# A minibinder against a C1q domain-containing protein

The starting design was a 73-residue minibinder that set an edge strand and two helices against a C1q domain-containing protein from Cyprinodon variegatus.

Target sequence: TVDPLSACSGELKLAFSAAFSQNGAFGPFDTEVTLKFSEIFSNIGTAYNPSTGIFTAPVRGTYYFRLTVLELRANHTVGVYLYHNSDLILGAFQHSDGLHESTSNAAVLQLEQGDEVFMNLGTGFSLYNDGNNYCTFSGFLLFSM

Starting binder sequence: MKVLKLGKEGLYLIYDEDYDPEDIYVSKTPEPPEEEDREEYRELARDYVLELSRASGVSPDEVLERLLAVLRQ

Predicted structure:
């Protein structure tokens, strides 16, 4: 199949793909916490900052974002939110009964230069990771505008 | 069927490969389109593709191809 980045050949290439790297249970917390996806698979154009967990649009355009998260501990719920600046765009939630179940979501966003996109773990929710990179955050530029 | 959120405006991209594997729909709800609504959703999708084409300088056919590529994943 066609790699989405290949479909953008001949244009500005901006893409990242990263996994959450802390092992074990993460959360729950009594406040929202911005997730830092520090296991970098790619960061073409260096628009994703793994130290802050924030993607910053270097150009005006239409962008695609995808997230996947997991909890596997019985009676825990993973819940994450995707933000564009201060705007909540979407969430992904999964209650775990002790099985390896993940939840994913995706969005297409029109961004201005300097706009920020990031994922927060919701208050009272948790996620789980080990060396299998269950929790990922990815995105890329579809069209500069 | 795949459904993607379009920004914060309450619109959704819909791909239904069982109905038409080469086209997309834009809807005001995330629910599967009823048969009587499909033409309206196709027209909304055409408008969206043309707006992206105008704003980006990429042809409408190429815009559709790139959107299908992310929806078919």
């Amino acid at each position: 199949t066609v790699d989405p980045l290949s479909a953008c050949s001949g244009e500005l290439k901006l893409a990242f793909s990263a996994a959450f790297s802390q092992n074990g249970a993460f959360g729950p917390f009594d406040t929202e916490v911005t997730l830092k996806f520090s296991e970098i698979f790619s960061n073409i154009g260096t628009a994703y900052n793994p130290s802050t967990g924030i993607f910053t649009a270097p150009v005006r355009g239409t962008y695609y974002f995808r997230l996947t998260v997991l909890e596997l501990r019985a009676n825990h719920t993973v819940g994450v939110y995707l933000y564009h600046n201060s705007d909540l765009i979407l969430g992904a939630f999964q209650h775990s009964d002790g099985l390896h179940e993940s939840t994913s979501n995706a969005a297409v966003l029109q961004l201005e230069q300097g706009d920020e996109v990031f994922m927060n773990l919701g208050t009272g929710f948790s996620l789980y990771n080990d060396g299998n990179n269950y929790c990922t955050f990815s995105g890329f530029l579809l069209f500069s505008m | 069927m795949k459904v993607l959120k379009l920004g914060k405006e309450g619109l959704y991209l819909i791909y239904d490969e069982d109905y038409d594997p080469e086209d997309i729909y834009v809807s005001k709800t995330p629910e599967p389109p009823e048969e009587e609504d499909r033409e309206e959703y196709r027209e909304l999708a055409r408008d969206y593709v043309l707006e992206l084409s105008r704003a980006s300088g990429v042809s409408p056919d190429e815009v559709l191809e790139r959107l299908l590529a992310v929806l078919r994943q």

All structures were computed, as was every gain or loss in binding; nothing was measured.

The binder's first strand and following loop paired with the target's sheet through backbone hydrogen bonds from K5 and G7 to target V108. The binder's helices covered a largely hydrophobic patch formed by target Y64, F140, F143 and M145. Each variant was made from, and compared with, the current lead, initially this design.

## L52Q/A55G/R66M

In the binder's first helix, L52 lay against target F143 and M145, and A55 against M145. R66, in the second helix, touched target C8 and F143 and hydrogen-bonded to the L142 backbone. Predicted binding was sharply reduced, and no reliable pose emerged. Lost hydrophobic packing, a helix-loosening glycine and the missing hydrogen bond could all have contributed.

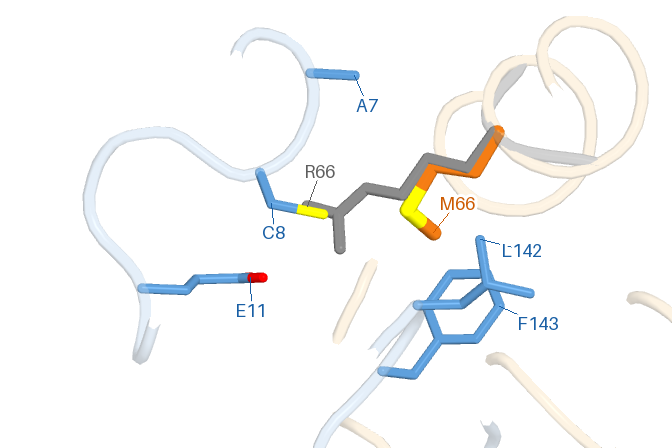
R66M overlaid on the lead's pose near target C8, L142 and F143, with the old side chain gray, the new one orange and target residues blue. Only one of the repeated predictions is pictured each time, with dashes for its possible hydrogen bonds; the description keeps to bonds found in a majority of the models.

## K8R/Y48R/Q73S

Binder loop residue K8 formed a salt bridge with target D87. Y48, in the first helix, grazed target T62 and V108, while terminal Q73 brushed P4, Y64 and F140. The calculation strongly disfavored this variant and could not place it confidently. K8R preserved the charge and the other contacts were slight, so the interface offered no clear explanation.

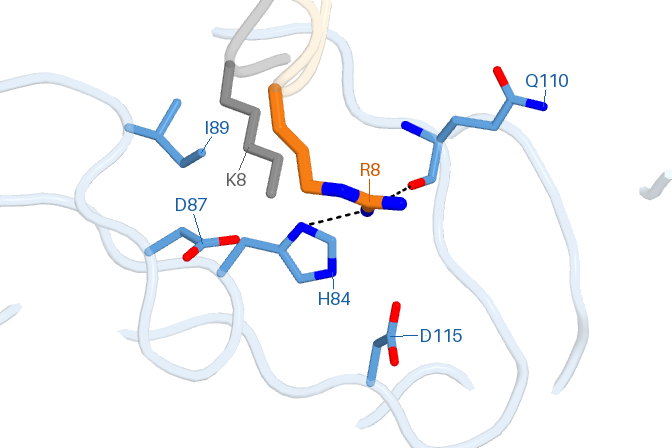
K8R with target D87, I89 and Q110.

## A55E

The binder's small A55 touched only target M145. With glutamate there, predicted binding improved, and the variant became the current lead. E55 kept that contact and added a salt bridge to target R60, the likely source of the gain: its methylenes could rest against the methionine while its carboxylate reached the arginine.

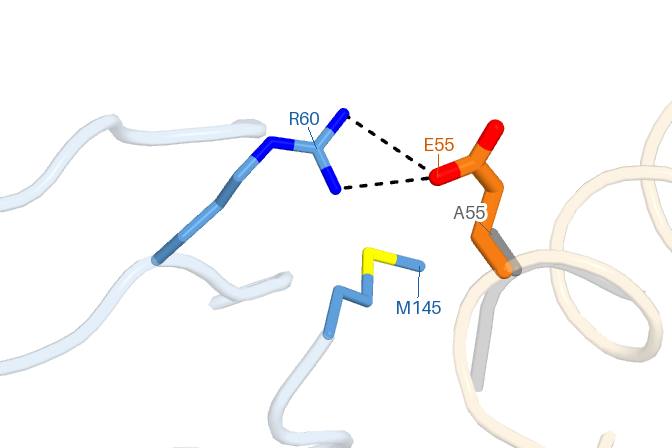
A55E with target R60 and M145.

## V63I/R66E

Binder V63 and R66, both in the second helix, rested on target F143. In this lead, R66 also formed a salt bridge with target E11 and bonded to the L142 backbone. The variant was predicted to bind far more weakly and had no dependable pose. Glutamate would face a like charge and could not donate the hydrogen bond, although the bulkier isoleucine may also have mattered.

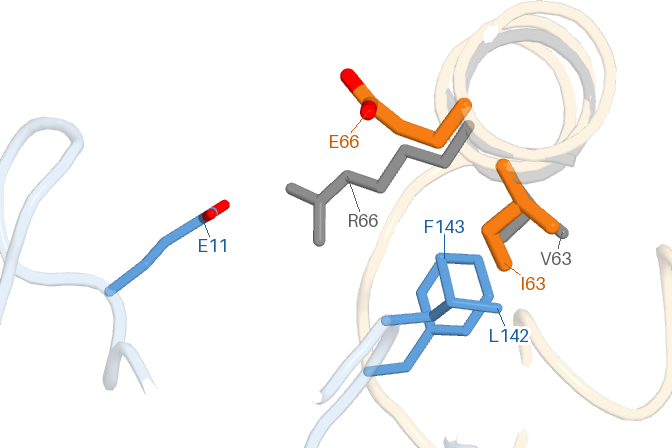
V63I/R66E overlaid on the lead's pose near target E11, L142 and F143.

## K5H/L6Y/E55D

On the binder's edge strand, K5 hydrogen-bonded to the backbones of target I89, A106 and V108 and touched A107, while L6 lay on V108. E55 bridged to target R60. Together, the mutations were predicted to diminish binding. Y6 gained a hydrogen bond to target Q110, but H5, now against L90 and A107, lost the I89 and A106 bonds. D55, probably too short, missed R60, and binder K8 lost its bridge to D87.

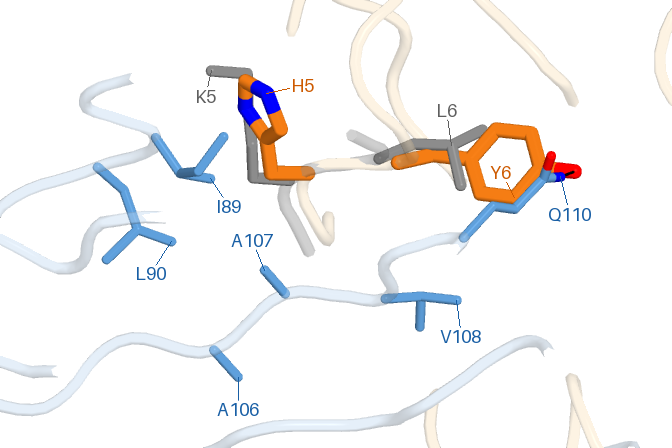
K5H/L6Y with target I89, L90, V108 and Q110.

## Y48G/L52T

Binder Y48 made only glancing contact with target T62 and V108, while L52 covered F143 and M145. Predicted binding fell steeply, leaving the pose uncertain. Glycine may have destabilized the first helix, and polar threonine may have suited the hydrophobic patch poorly.

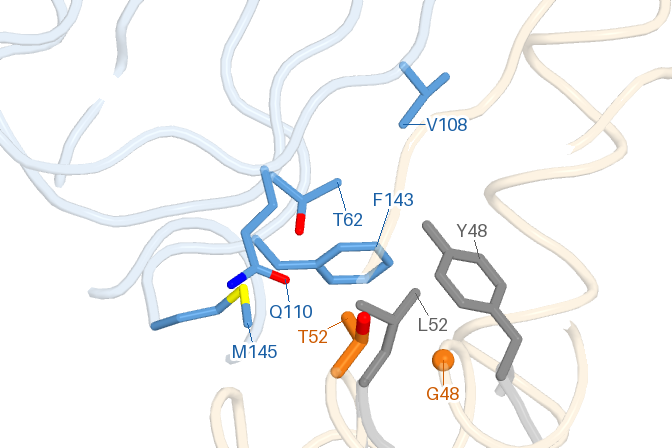
Y48G/L52T with target T62, V108, F143 and M145.

## K5E/L13M

Binder K5 bonded to target I89, A106 and V108, and L13, in the second strand, leaned on V108. This pair was disfavored by the calculation. E5 touched I89 but kept only the V108 bond, plausibly in part because a carboxylate cannot donate to a backbone carbonyl. M13 scarcely reached V108, and binder L52 slipped off target F143.

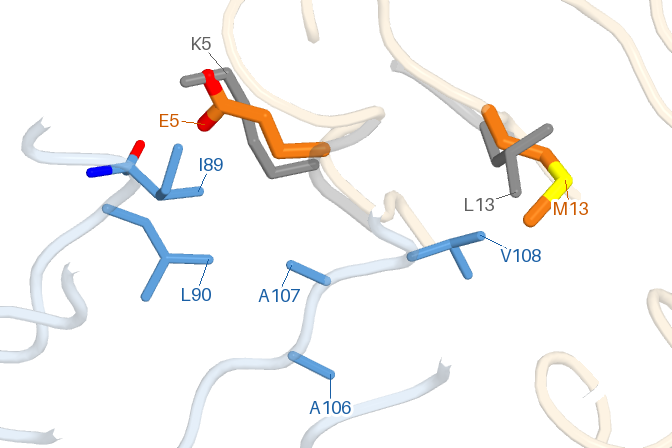
K5E/L13M with target I89, A106 and V108.

## L4I/E65R

L4, on the binder's edge strand, sat against target Y64 and A106; E65, in the second helix, had no persistent target contact. The variant was predicted to bind more tightly and became the current lead. I4 added contact with target A107, while R65 stayed clear of the interface. Isoleucine's preference for strands may have helped, but an indirect effect of the charge reversal could not be excluded.

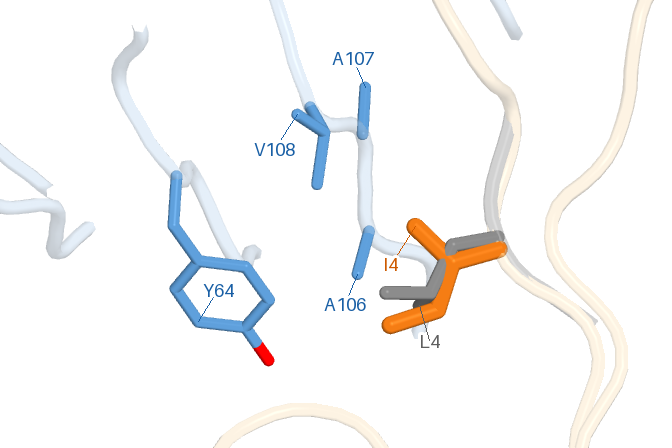
L4I with target Y64, A106 and A107.

## E55P

Binder E55 paired with target R60 and lay against M145. Proline greatly reduced predicted binding. It still touched M145, and binder L52 picked up target Q110, but the salt bridge was gone. Lacking a backbone NH, proline probably also strained the helix.

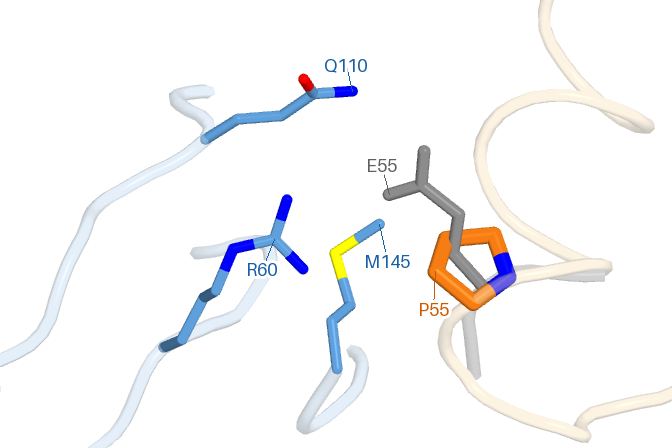
E55P with target R60, Q110 and M145.

## K5F/Y48V

Binder K5 bonded to the target backbone at I89, A106 and V108, and Y48 skimmed T62 and V108. Weaker binding was predicted for this pair. F5 lay against I89 and A107 but lost the I89 and A106 bonds, and V48 made no lasting contact. Although binder K8 gained target Q110, L52 left F143 and E55 lost its salt bridge, suggesting that the first helix had shifted.

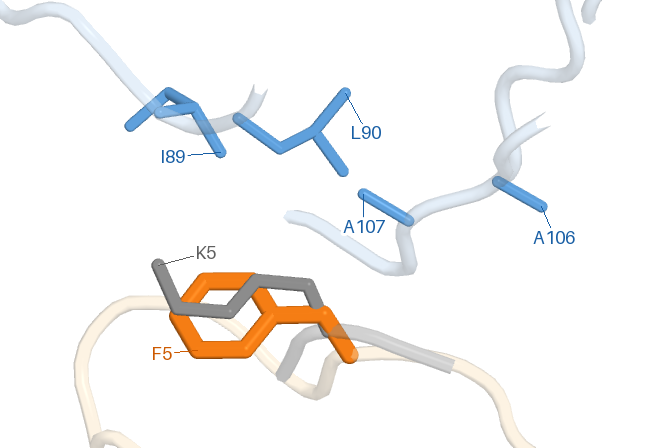
K5F with target I89, A106 and A107.

## V58T/R66Y

Binder loop residue V58 just reached target F143, while R66 engaged E11, L142 and F143. The variant was heavily disfavored by the calculation, with no trustworthy pose. Tyrosine could not replace the salt bridge and may have fitted poorly, though the effect of V58T was not isolated.

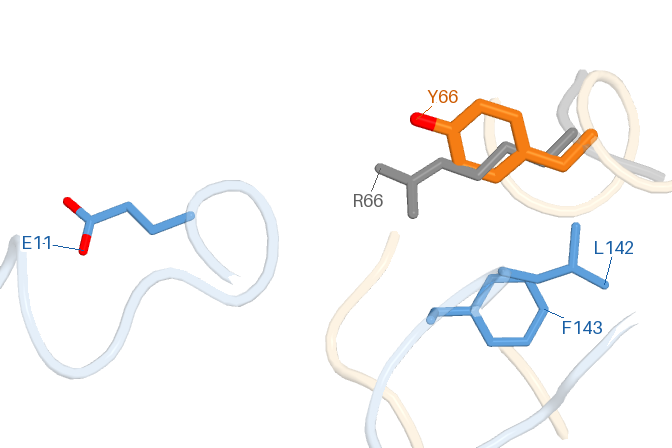
R66Y with target E11, L142 and F143.

## E55W

Binder E55 linked target R60 and M145. Tryptophan was predicted to diminish binding severely. Its ring lay against R60 and Q110, giving up both the salt bridge and M145. Binder L52 also lost M145, although I4 gained target V108. Extra bulk apparently could not substitute for charge pairing.

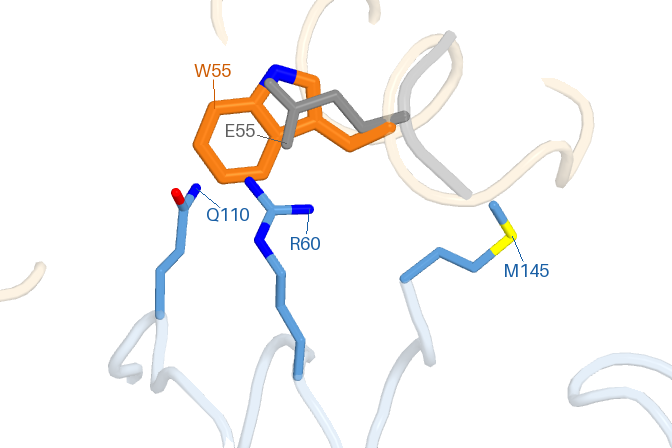
E55W with target R60, Q110 and M145.

## R66D/Q73W

Binder R66 contacted target E11, L142 and F143, and Q73 lightly touched Y64 and F140. Predicted binding dropped drastically, and the binder found no well-defined position. Aspartate would probably be repelled by E11 and could not supply the bond to L142; the large terminal tryptophan may have added to the loss.

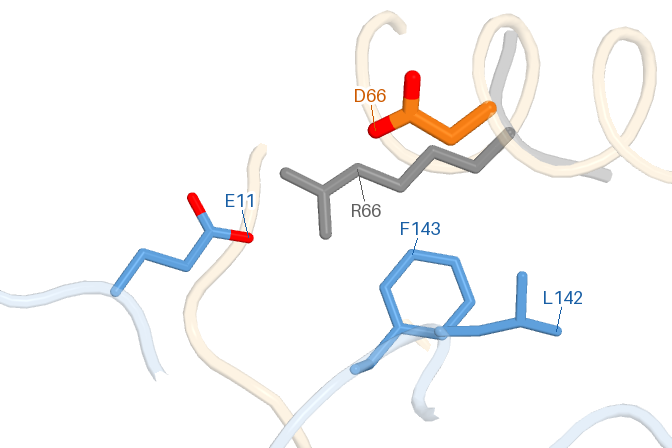
R66D overlaid on the lead's pose near target E11, L142 and F143.

## I4F/S56D/L67E

Binder I4 fitted against target Y64, A106 and A107. S56, in the first helix, touched target F143 and M145, and L67, in the second, touched F143. The calculation strongly disfavored the combination and gave no reliable pose. Carboxylates against a hydrophobic patch would be costly to desolvate, and phenylalanine may have crowded the strand.

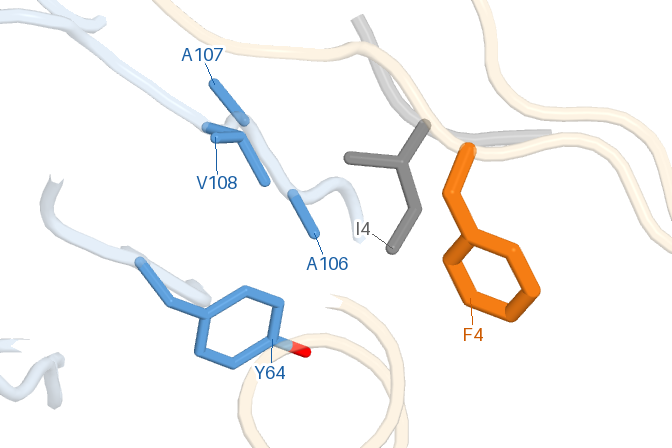
I4F overlaid on the lead's pose near target Y64, A106 and A107.

## K5R/L52V/L71M

Binder K5 bonded to target I89, A106 and V108, L52 covered F143 and M145, and L71, in the second helix, had no stable target contact. These mutations were predicted to boost binding and were carried forward as the current lead. R5 kept the hydrogen bonds and added packing against I89, V52 preserved the leucine's contacts, and M71 stayed off the target. Binder I4 lost target A107. The extra I89 contact may explain the gain, but no mutation was tested alone.

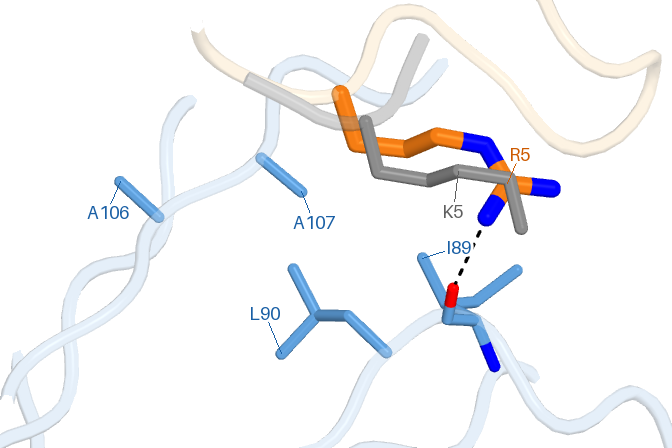
K5R with target I89, A106 and A107.

## L6I/E55N

Binder L6 rested on target V108, and E55 paired with R60. Much weaker binding was predicted. N55 retained M145 but, being neutral, formed no salt bridge. I6 hardly reached V108, and binder L13 lost it too, so both sites probably suffered.

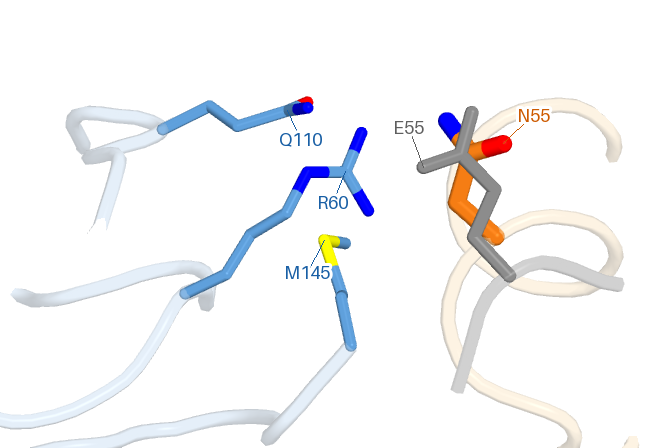
E55N with target R60, Q110 and M145.

## Y48N/R65M/R66F

Binder Y48 grazed target T62 and V108, and R65 grazed A7. R66 touched target C8 and F143 and bonded to the L142 backbone. Predicted binding was greatly reduced, and the pose could not be established. Phenylalanine's inability to make that hydrogen bond was a plausible cause, alongside the loss of the ring at position 48.

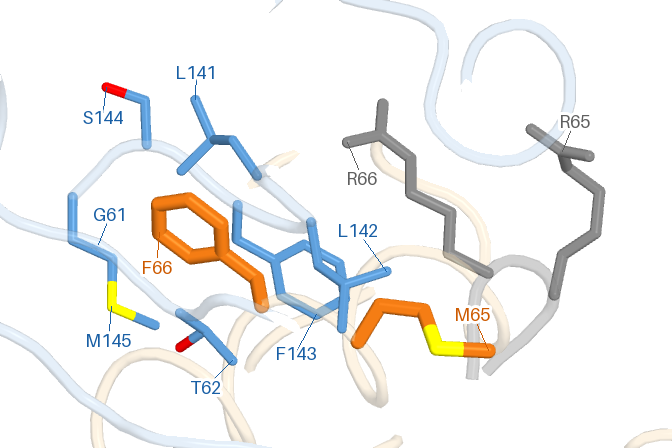
R65M/R66F overlaid on the lead's pose near target L142, F143 and S144.

## The final design

The best design overall carried L4I/K5R/L52V/A55E/E65R/L71M. It was predicted to bind far more tightly than the starting design, with a confidently modelled interface.

Final binder sequence: MKVIRLGKEGLYLIYDEDYDPEDIYVSKTPEPPEEEDREEYRELARDYVLEVSRESGVSPDEVLRRLLAVMRQ

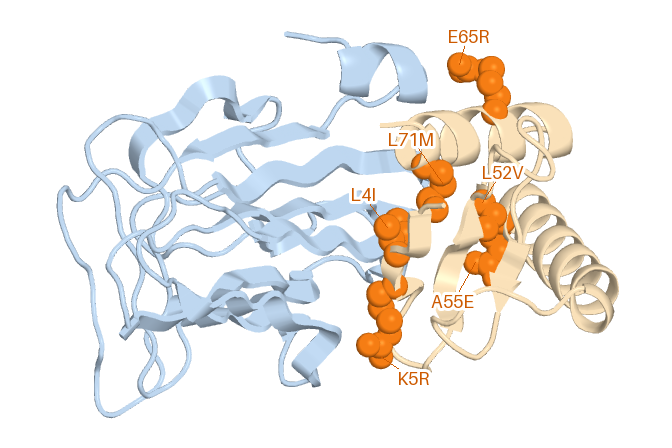
The final complex, with the target pale blue, the binder pale orange and side chains that differ from the start as orange spheres.

## What the predictions favor

The predictions favored an edge strand paired with target A106 and V108, with aliphatic side chains at binder positions 4, 6 and 13. Position 5 suited a long, positive hydrogen-bond donor reaching the target I89 backbone, a bond that histidine, glutamate and phenylalanine all lost. Binder K8 complemented target D87.

On the helices, the calculation favored hydrophobic residues at binder positions 52, 63, 67 and 70, covering target F143, M145, Y64 and F140. Glutamate at position 55 had the clearest support, since it improved predicted binding on its own and no other residue tried there formed a salt bridge with target R60. Arginine at binder position 66, bonded to the target L142 backbone, also appeared important: every variant replacing it lacked a reliable pose, though each carried other mutations.

The predictions argued against proline or tryptophan at position 55 and, less directly, against glycine in the first helix, replacing binder Y48, or adding polar and acidic side chains over target F143.